Mutating a nanobody against a Neiella HPF/RaiA family protein

The target is an HPF/RaiA family ribosome-associated protein from Neiella: MLIVLQSAGAPLTPSLEDYIRRRINFSLARFSNEVRKIKVRVSDTAGAGGSYVKRCLIKVSLKNNADVTIEDVQDKAVLAVDRAAHRAKKTLLRRLTQRRRKNRFQGSRFSHSAA

The starting nanobody, numbered sequentially along its chain, is: DVQLVESGGGLVQAGGSLRVSCAASGRTSGTQLMGWFRQAPGKEREFVAAIRWGYGITYYADSVKGRFTISRDSAKNTVYLQMNSLKPEDTAVYYCAASEELVARIKDIPQLEYYWGQGTQVTVSS

Here is the predicted structure of the unmutated complex.
């Protein structure tokens, strides 16, 4: 599964890069057959009161479905990554399970689902 | 947009050394990785070496490990490839490359989106 990382502004630290890859694999590797590419972009953005917050953008390019894009903003990069990855997983489950359910219903209709 | 200009290619005898350099200009603030690829006649372009832009972490293809050294000068936005113990099979056009993207596995490095230099010929005579 191809995972591509970007950063706006400062380059990603090696520890944050490693964390992002582990989190993405943990959350999304189960979808690898349906995924063309996962792009993760981390950036600093201005928060209220002049402090910086962390933004994590996850874009999942799917082979046979529309892309999934999740953005999460938190005080810490690790938390932004965690929450974005979790939300991406839930969205992918919904989309890919709905697609699989749709295909299964077509087969079930012909073979009949009397249960 | 990033422009990349290579220099330093040439002809060298086997066992010799050569240093190529690549100067980056334009919008370089998003650069995560810079490095070198090479393409010999009739072969596909292959990864040689790369360096993380904000850090001194380096990556090498197995075929050049121990012989080639990649380095950078952040103040000049320049990357160097020192090539020692050159062999005839090192003969190729060497391309500088820059990416705003990173991957974990060396095998995925060719799949990144790159800005490319024009290439510089390195010829190693036996």
């Amino acid at each position: 599964m191809l995972i591509v990382l970007q950063s706006a502004g400062a380059p990603l630290t090696p520890s944050l890069e490693d964390y992002i890859r582990r989190r993405i694999n943990f959350s999304l590797a189960r979808f690898s057959n349906e995924v063309r590419k996962i792009k993760v972009r981390v950036s600093d953005t201005a928060g209220a009161g002049g402090s910086y917050v962390k933004r994590c953008l996850i874009k999942v390019s799917l082979k046979n479905n529309a892309d999934v894009t999740i953005e999460d903003v938190q005080d810490k990069a690790v938390l932004a990554v965690d929450r974005a990855a979790h939300r991406a997983k839930k969205t992918l489950l919904r989309r890919l399970t709905q697609r699989r359910r749709k295909n299964r219903f077509q087969g079930s209709r012909f073979s009949h689902s009397a249960a | 947009d990033v422009q990349l200009v290579e220099s330093g290619g040439g002809l060298v005898q086997a066992g010799g050394s050569l240093r190529v350099s690549c100067a980056a200009s334009g919008r370089t603030s998003g650069t995560q990785l810079m490095g070198w690829f090479r393409q010999a006649p009739g072969k596909e372009r292959e990864f040689v070496a790369a360096i993380r832009w904000g850090y001194g972490i380096t990556y090498y293809a197995d075929s050049v490990k121990g012989r080639f050294t990649i380095s950078r000068d952040s103040a000049k936005n320049t990357v160097y490839l020192q090539m020692n113990s050159l062999k005839p099979e090192d003969t190729a056009v060497y391309y500088c490359a820059a990416s705003e993207e990173l991957v974990a596995r060396i095998k995925d490095i060719p799949q990144l989106e790159y800005y490319w230099g024009q290439g510089t010929q390195v010829t190693v005579s036996s």

Nothing here has been assayed; all structures and effects on binding are model predictions.

Following Gln32Asn/Arg52Tyr, the complex shows much weaker predicted binding than the starting design, and no dependable pose. In the starting nanobody, Gln32 in CDR1 rests against target Pro11, while Arg52 in CDR2 forms a salt bridge with target Glu17 and a hydrogen bond to the Leu12 backbone. Asparagine has less reach and tyrosine has no positive charge, so either could be responsible.

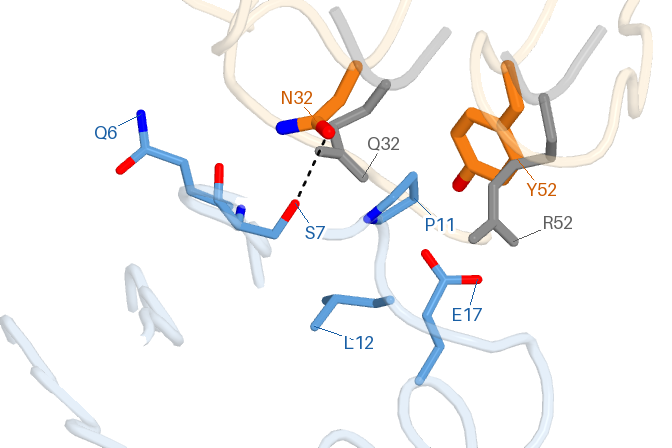
Gln32Asn/Arg52Tyr near target Pro11, Leu12 and Glu17, with old side chains in gray, new ones in orange and target residues in blue. Throughout, dashed lines are the polar contacts of just the one model drawn; only those that persist from model to model count as bonds in the text.

Tyr55Ile/Leu102Glu is predicted to fall far below the incumbent, still the starting design, and cannot be placed reliably. Tyr55 in CDR2 lies along the target from Pro11 to Pro14, and Leu102 in CDR3 makes a backbone-to-backbone hydrogen bond with target Leu5. The candidate removes a broad ring and puts a charge beside a hydrophobic residue, both plausible costs.

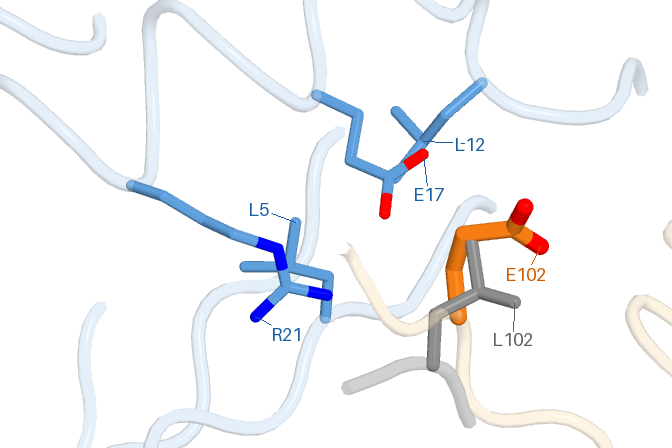
Leu102Glu laid onto the earlier design's pose, with target Leu5, Leu12, Glu17 and Arg21.

Tyr55Met/Glu113Gln sharply impairs modelled binding, leaving the pose uncertain. Glu113 in CDR3 has no lasting contact with the target, so suspicion falls on position 55, where a flexible methionine may cover the proline-containing stretch less well than a flat ring.

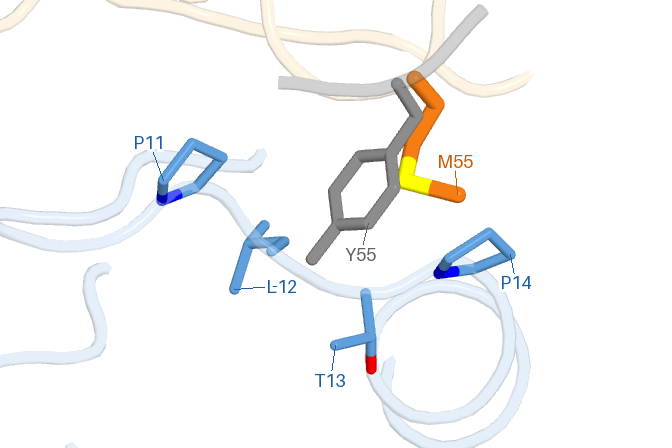
Tyr55Met beside target Pro11, Leu12, Thr13 and Pro14.

With Glu101Phe/Ala104Gln, both in CDR3, predicted binding is weaker. Glu101 touches target Val4 and Gln6 and forms a salt bridge with Lys39. Phenylalanine touches all three but cannot pair with the lysine's charge, which is the likeliest loss. Gln104 simply sits against target Arg21, as alanine does.

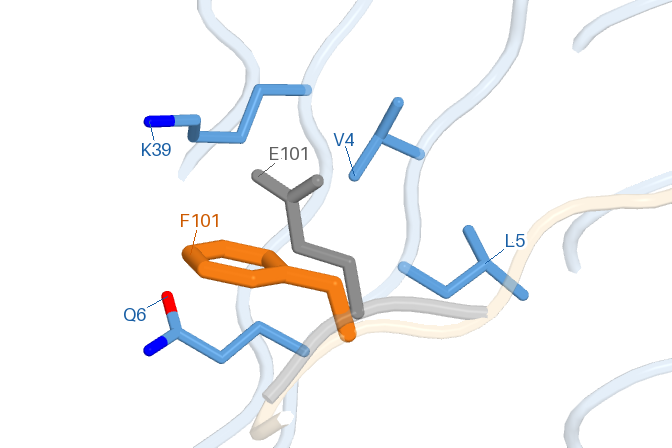
Glu101Phe with target Val4, Leu5, Gln6 and Lys39.

The model puts Gly54Leu/Tyr55His far behind the incumbent, without settling on a binding mode. Gly54 in CDR2 makes no stable contact, and leucine adds bulk there just as histidine offers a smaller, more polar ring to target Pro11 through Pro14. The two effects cannot be separated.

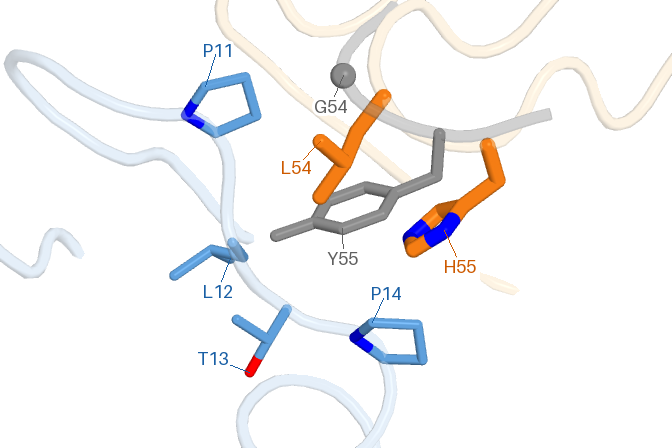
Gly54Leu/Tyr55His next to target Pro11 through Pro14.

Gln32Arg/Leu102Val improves predicted binding and becomes the incumbent. Arg32 keeps the contact with target Pro11 and adds hydrogen bonds to the Ser7 side chain and the backbone of Ser7 and Gly9. Its length and multiple donors seem well suited to this stretch, where a strand runs into a loop. Val102 keeps the backbone bond to target Leu5 and now also packs against it, in keeping with valine's liking for extended conformations. Elsewhere, binder Gln111 picks up target Leu2, and binder Glu101 loses Gln6. Either mutation, or both, may supply the gain.

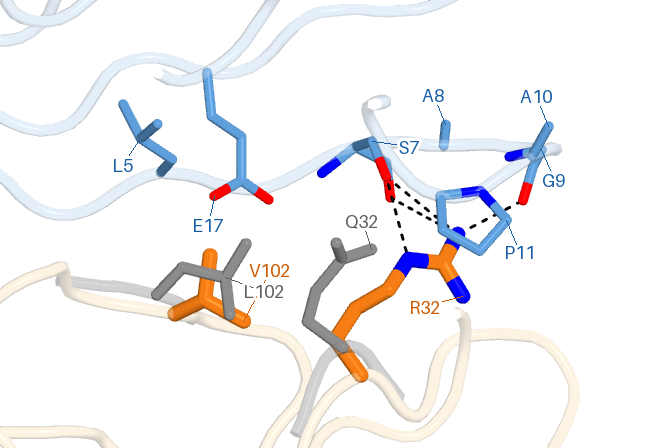
Gln32Arg/Leu102Val with target Leu5, Ser7, Gly9, Pro11 and Glu17.

After Arg52Leu/Gly54Ser, predicted binding drops steeply and the pose is unresolved. In the incumbent, Gly54 only grazes target Pro11, whereas Arg52 holds the salt bridge to Glu17. Leucine cannot replace that pairing, which makes it the more probable culprit.

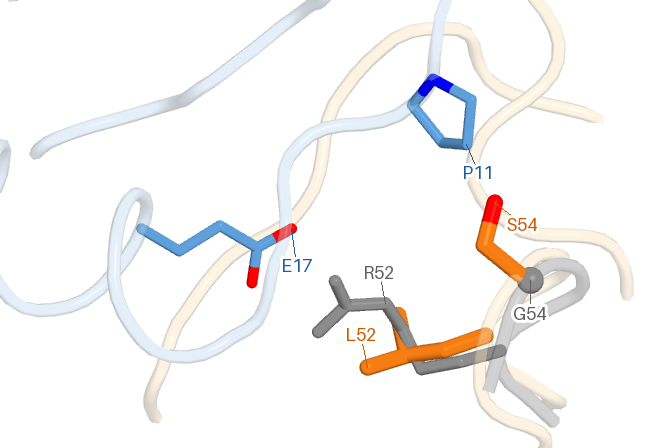
Arg52Leu/Gly54Ser near target Pro11 and Glu17.

Glu100Leu/Leu112Met, both in CDR3, ranks far below the incumbent in the predictions and yields no trustworthy complex. Glu100 hydrogen-bonds to target Gln6, and Leu112 leans on Val4. A leucine side chain cannot make that bond, and methionine may fit the valine less snugly.

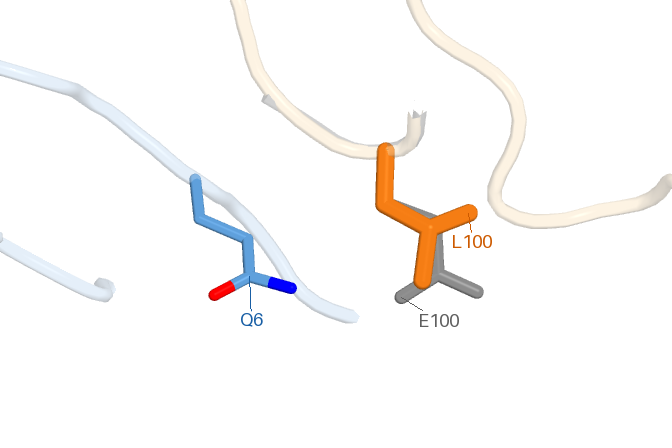
Glu100Leu laid onto the earlier design's pose, beside target Gln6.

Arg32Leu/Ala104Gln greatly weakens computed binding, and the nanobody's placement becomes unclear. Leucine has none of the donors that Arg32 offers to target Ser7 and Gly9. Gln104 was accommodated against Arg21 in an earlier candidate, so losing the arginine looks like the larger problem.

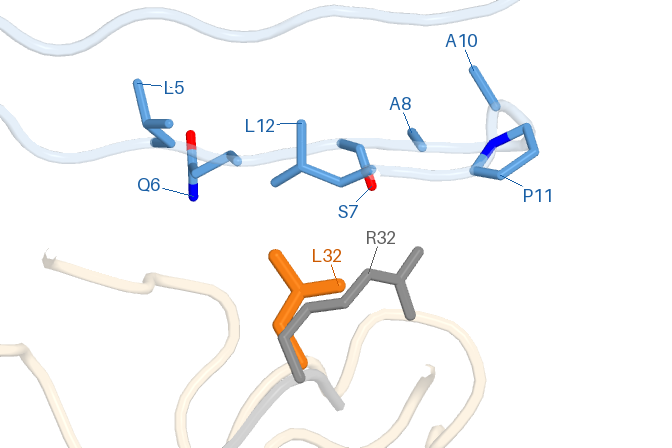
Arg32Leu with target Ser7, Ala8, Ala10 and Pro11.

Following Gly54Arg/Ala104Tyr, the complex shows improved predicted binding, and this pair is carried forward. Ala104 touches only target Arg21, but tyrosine packs against Ile3, Leu5, Glu17 and Arg21 and hydrogen-bonds to the backbone of the last two. A large ring with a polar tip appears to fill the space between the target's strand and helix. Arg54 makes a firmer contact with Pro11 than glycine does, while binder Tyr55 gains a hydrogen bond to the Leu12 backbone and loses Thr13. The contacts point mainly to Tyr104, though it is never tested alone.

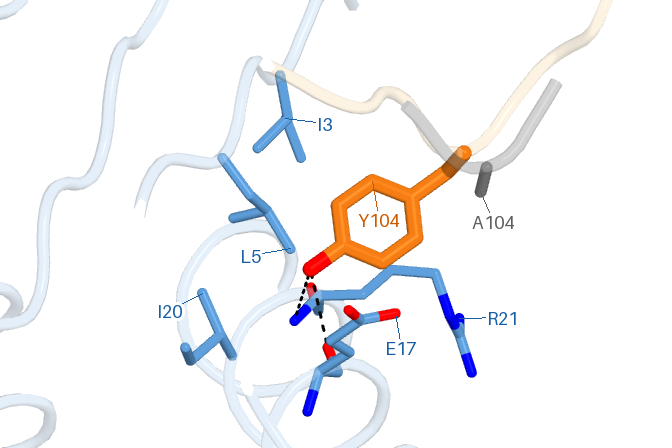
Ala104Tyr among target Ile3, Leu5, Glu17, Ile20 and Arg21.

Tyr55Phe/Arg105His comes out far below the new incumbent, with no reliable predicted pose. Tyr55 now touches target Pro14 and bonds to the Leu12 backbone, presumably through the hydroxyl that phenylalanine lacks. Arg105 in CDR3 merely brushes target Met1 and Leu2, but a contribution from it cannot be excluded.

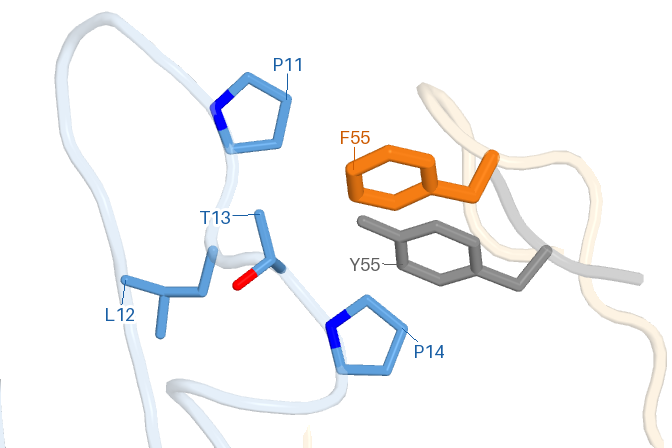
Tyr55Phe beside target Pro11, Leu12, Thr13 and Pro14.

Arg52Lys/Arg105Val is expected to impair binding severely, and the model cannot position it with confidence. Lysine keeps a positive charge for target Glu17 but lacks arginine's reach and forked head. Geometry may therefore matter at 52, although the simultaneous loss of Arg105 clouds that reading.

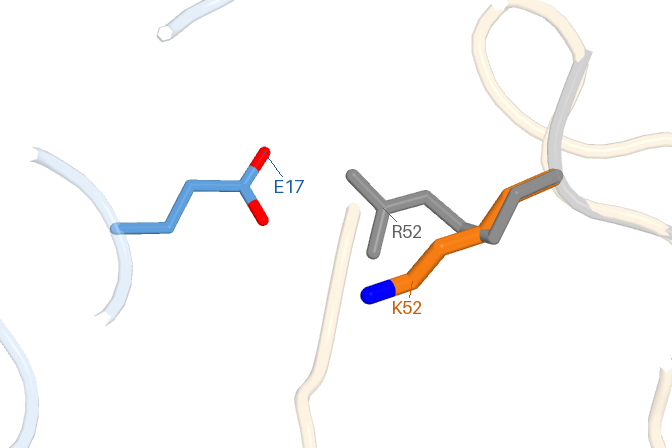
Arg52Lys laid onto the earlier design's pose, with target Glu17.

With Val102Ile/Arg105Asn, predicted binding is much weaker. Ile102 keeps both the backbone bond and the packing with target Leu5 and also reaches Glu17, while Asn105 gives up only a faint contact at the target's N-terminus. These contacts do not explain so large a drop. The extra methyl may crowd the site, or Arg105 may matter indirectly, perhaps by shaping CDR3.

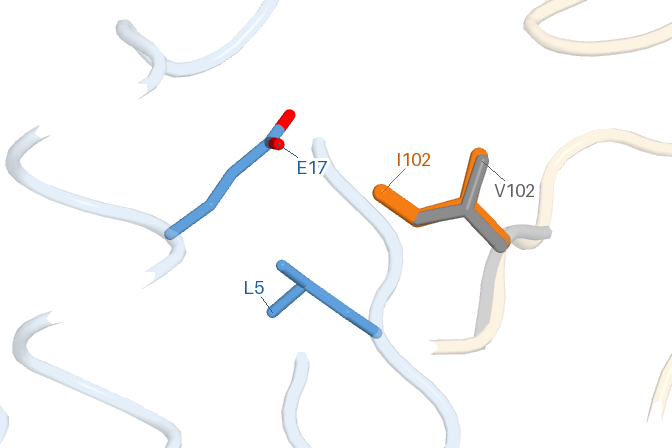
Val102Ile with target Leu5 and Glu17.

The predictions place Val103Trp/Asp108Phe far beneath the incumbent, with the binding mode in doubt. These CDR3 residues normally sit against target Val4 and Leu2, respectively. Although both partners are hydrophobic, two large aromatics may be more than this strand can accommodate.

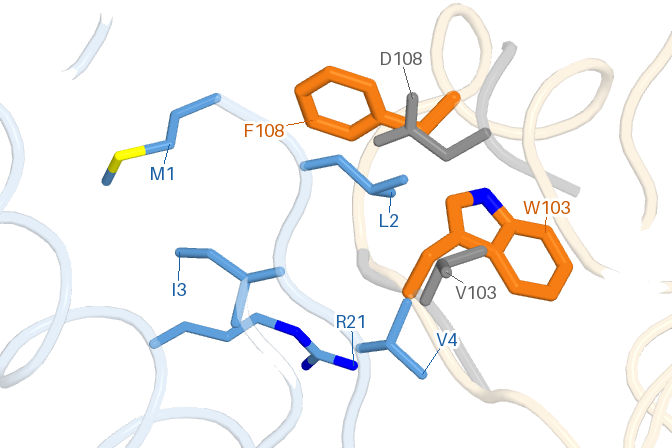
Val103Trp/Asp108Phe near target Met1 through Val4 and Arg21.

Gly30Asp/Ile109Leu strengthens modelled binding and takes over as the incumbent. Gly30 in CDR1 has no lasting target contact, whereas aspartate hydrogen-bonds to the backbone of target Gly9, probably by accepting from its amide. Position 109 in CDR3 makes no stable contact with either side chain. The new bond is the visible explanation, but Leu109 could help indirectly.

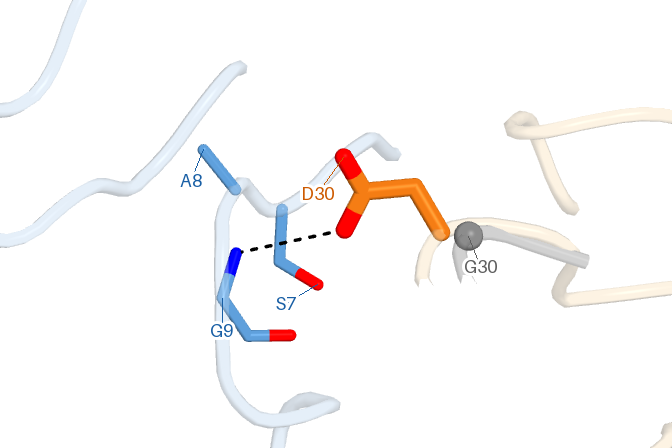
Gly30Asp beside target Ser7, Ala8 and Gly9.

Following Tyr55Phe/Leu112Val, the complex shows far weaker predicted binding and no convincing pose. Position 55 again loses the hydroxyl that likely bonds to target Leu12, and the shorter valine at 112 may not reach target Val4.

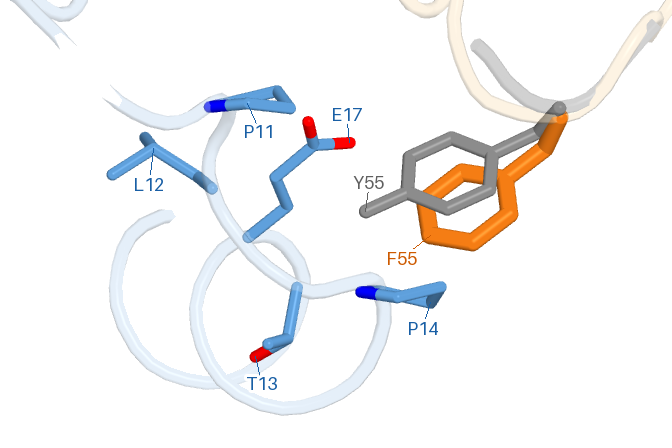
Tyr55Phe laid onto the earlier design's pose, with target Pro11 through Pro14 and Glu17.

Tyr55Leu/Glu100Leu is predicted to rank below the incumbent. Leu55 still touches target Pro14 and Leu100 still touches Gln6, but the hydrogen bonds to Leu12 and Gln6 are gone, which probably accounts for the decline. Because a pose survives here, losing those bonds may not fully explain the earlier collapses with Phe55 or Leu100; the accompanying mutations could share the blame.

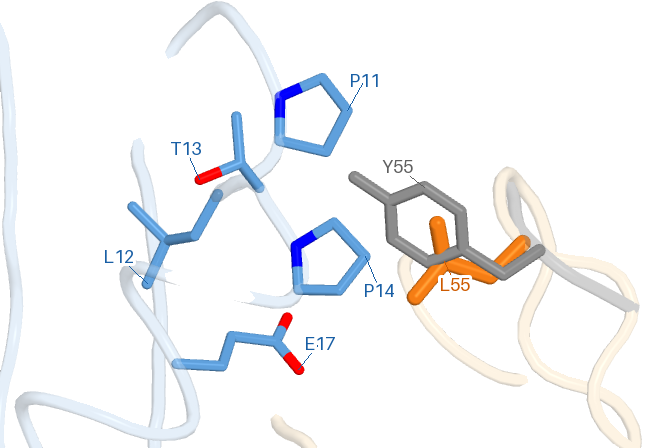
Tyr55Leu with target Pro11 through Pro14 and Glu17.

The best design overall carries Gly30Asp/Gln32Arg/Gly54Arg/Leu102Val/Ala104Tyr/Ile109Leu. It has a confidently modelled interface and is predicted to bind far better than the starting nanobody.

Its sequence is: DVQLVESGGGLVQAGGSLRVSCAASGRTSDTRLMGWFRQAPGKEREFVAAIRWRYGITYYADSVKGRFTISRDSAKNTVYLQMNSLKPEDTAVYYCAASEEVVYRIKDLPQLEYYWGQGTQVTVSS

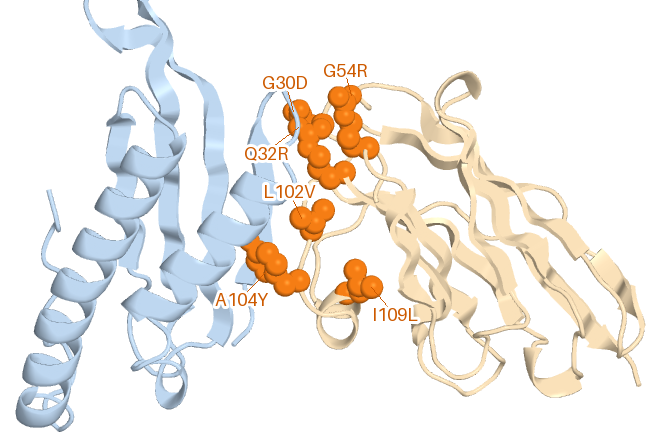
The whole final complex, with the target in pale blue, the binder in pale orange and side chains that differ from the start as orange spheres.

The predictions favor a binder that grips the target's first strand and the loop and helix that follow it. Along the strand, that means a compact valine at binder position 102 with its backbone bonded to target Leu5, modest hydrophobics at 103 and 112 against Val4, and glutamates at 100 and 101 for Gln6 and Lys39. Tyrosine at 104 spans strand and helix, and Arg52 pairs with target Glu17. The loop seems to want hydrogen-bond partners for its backbone, supplied by binder Asp30, Arg32 and Tyr55, with Arg54 resting on target Pro11.

The same predictions argue against trading these polar contacts for purely hydrophobic ones, or putting bulky aromatics at 103 and 108. Every candidate that replaces Arg52, Tyr55 or Arg105 is predicted to bind worse, even with conservative substitutions. Since all mutations come in pairs, the preference at any single position remains an inference.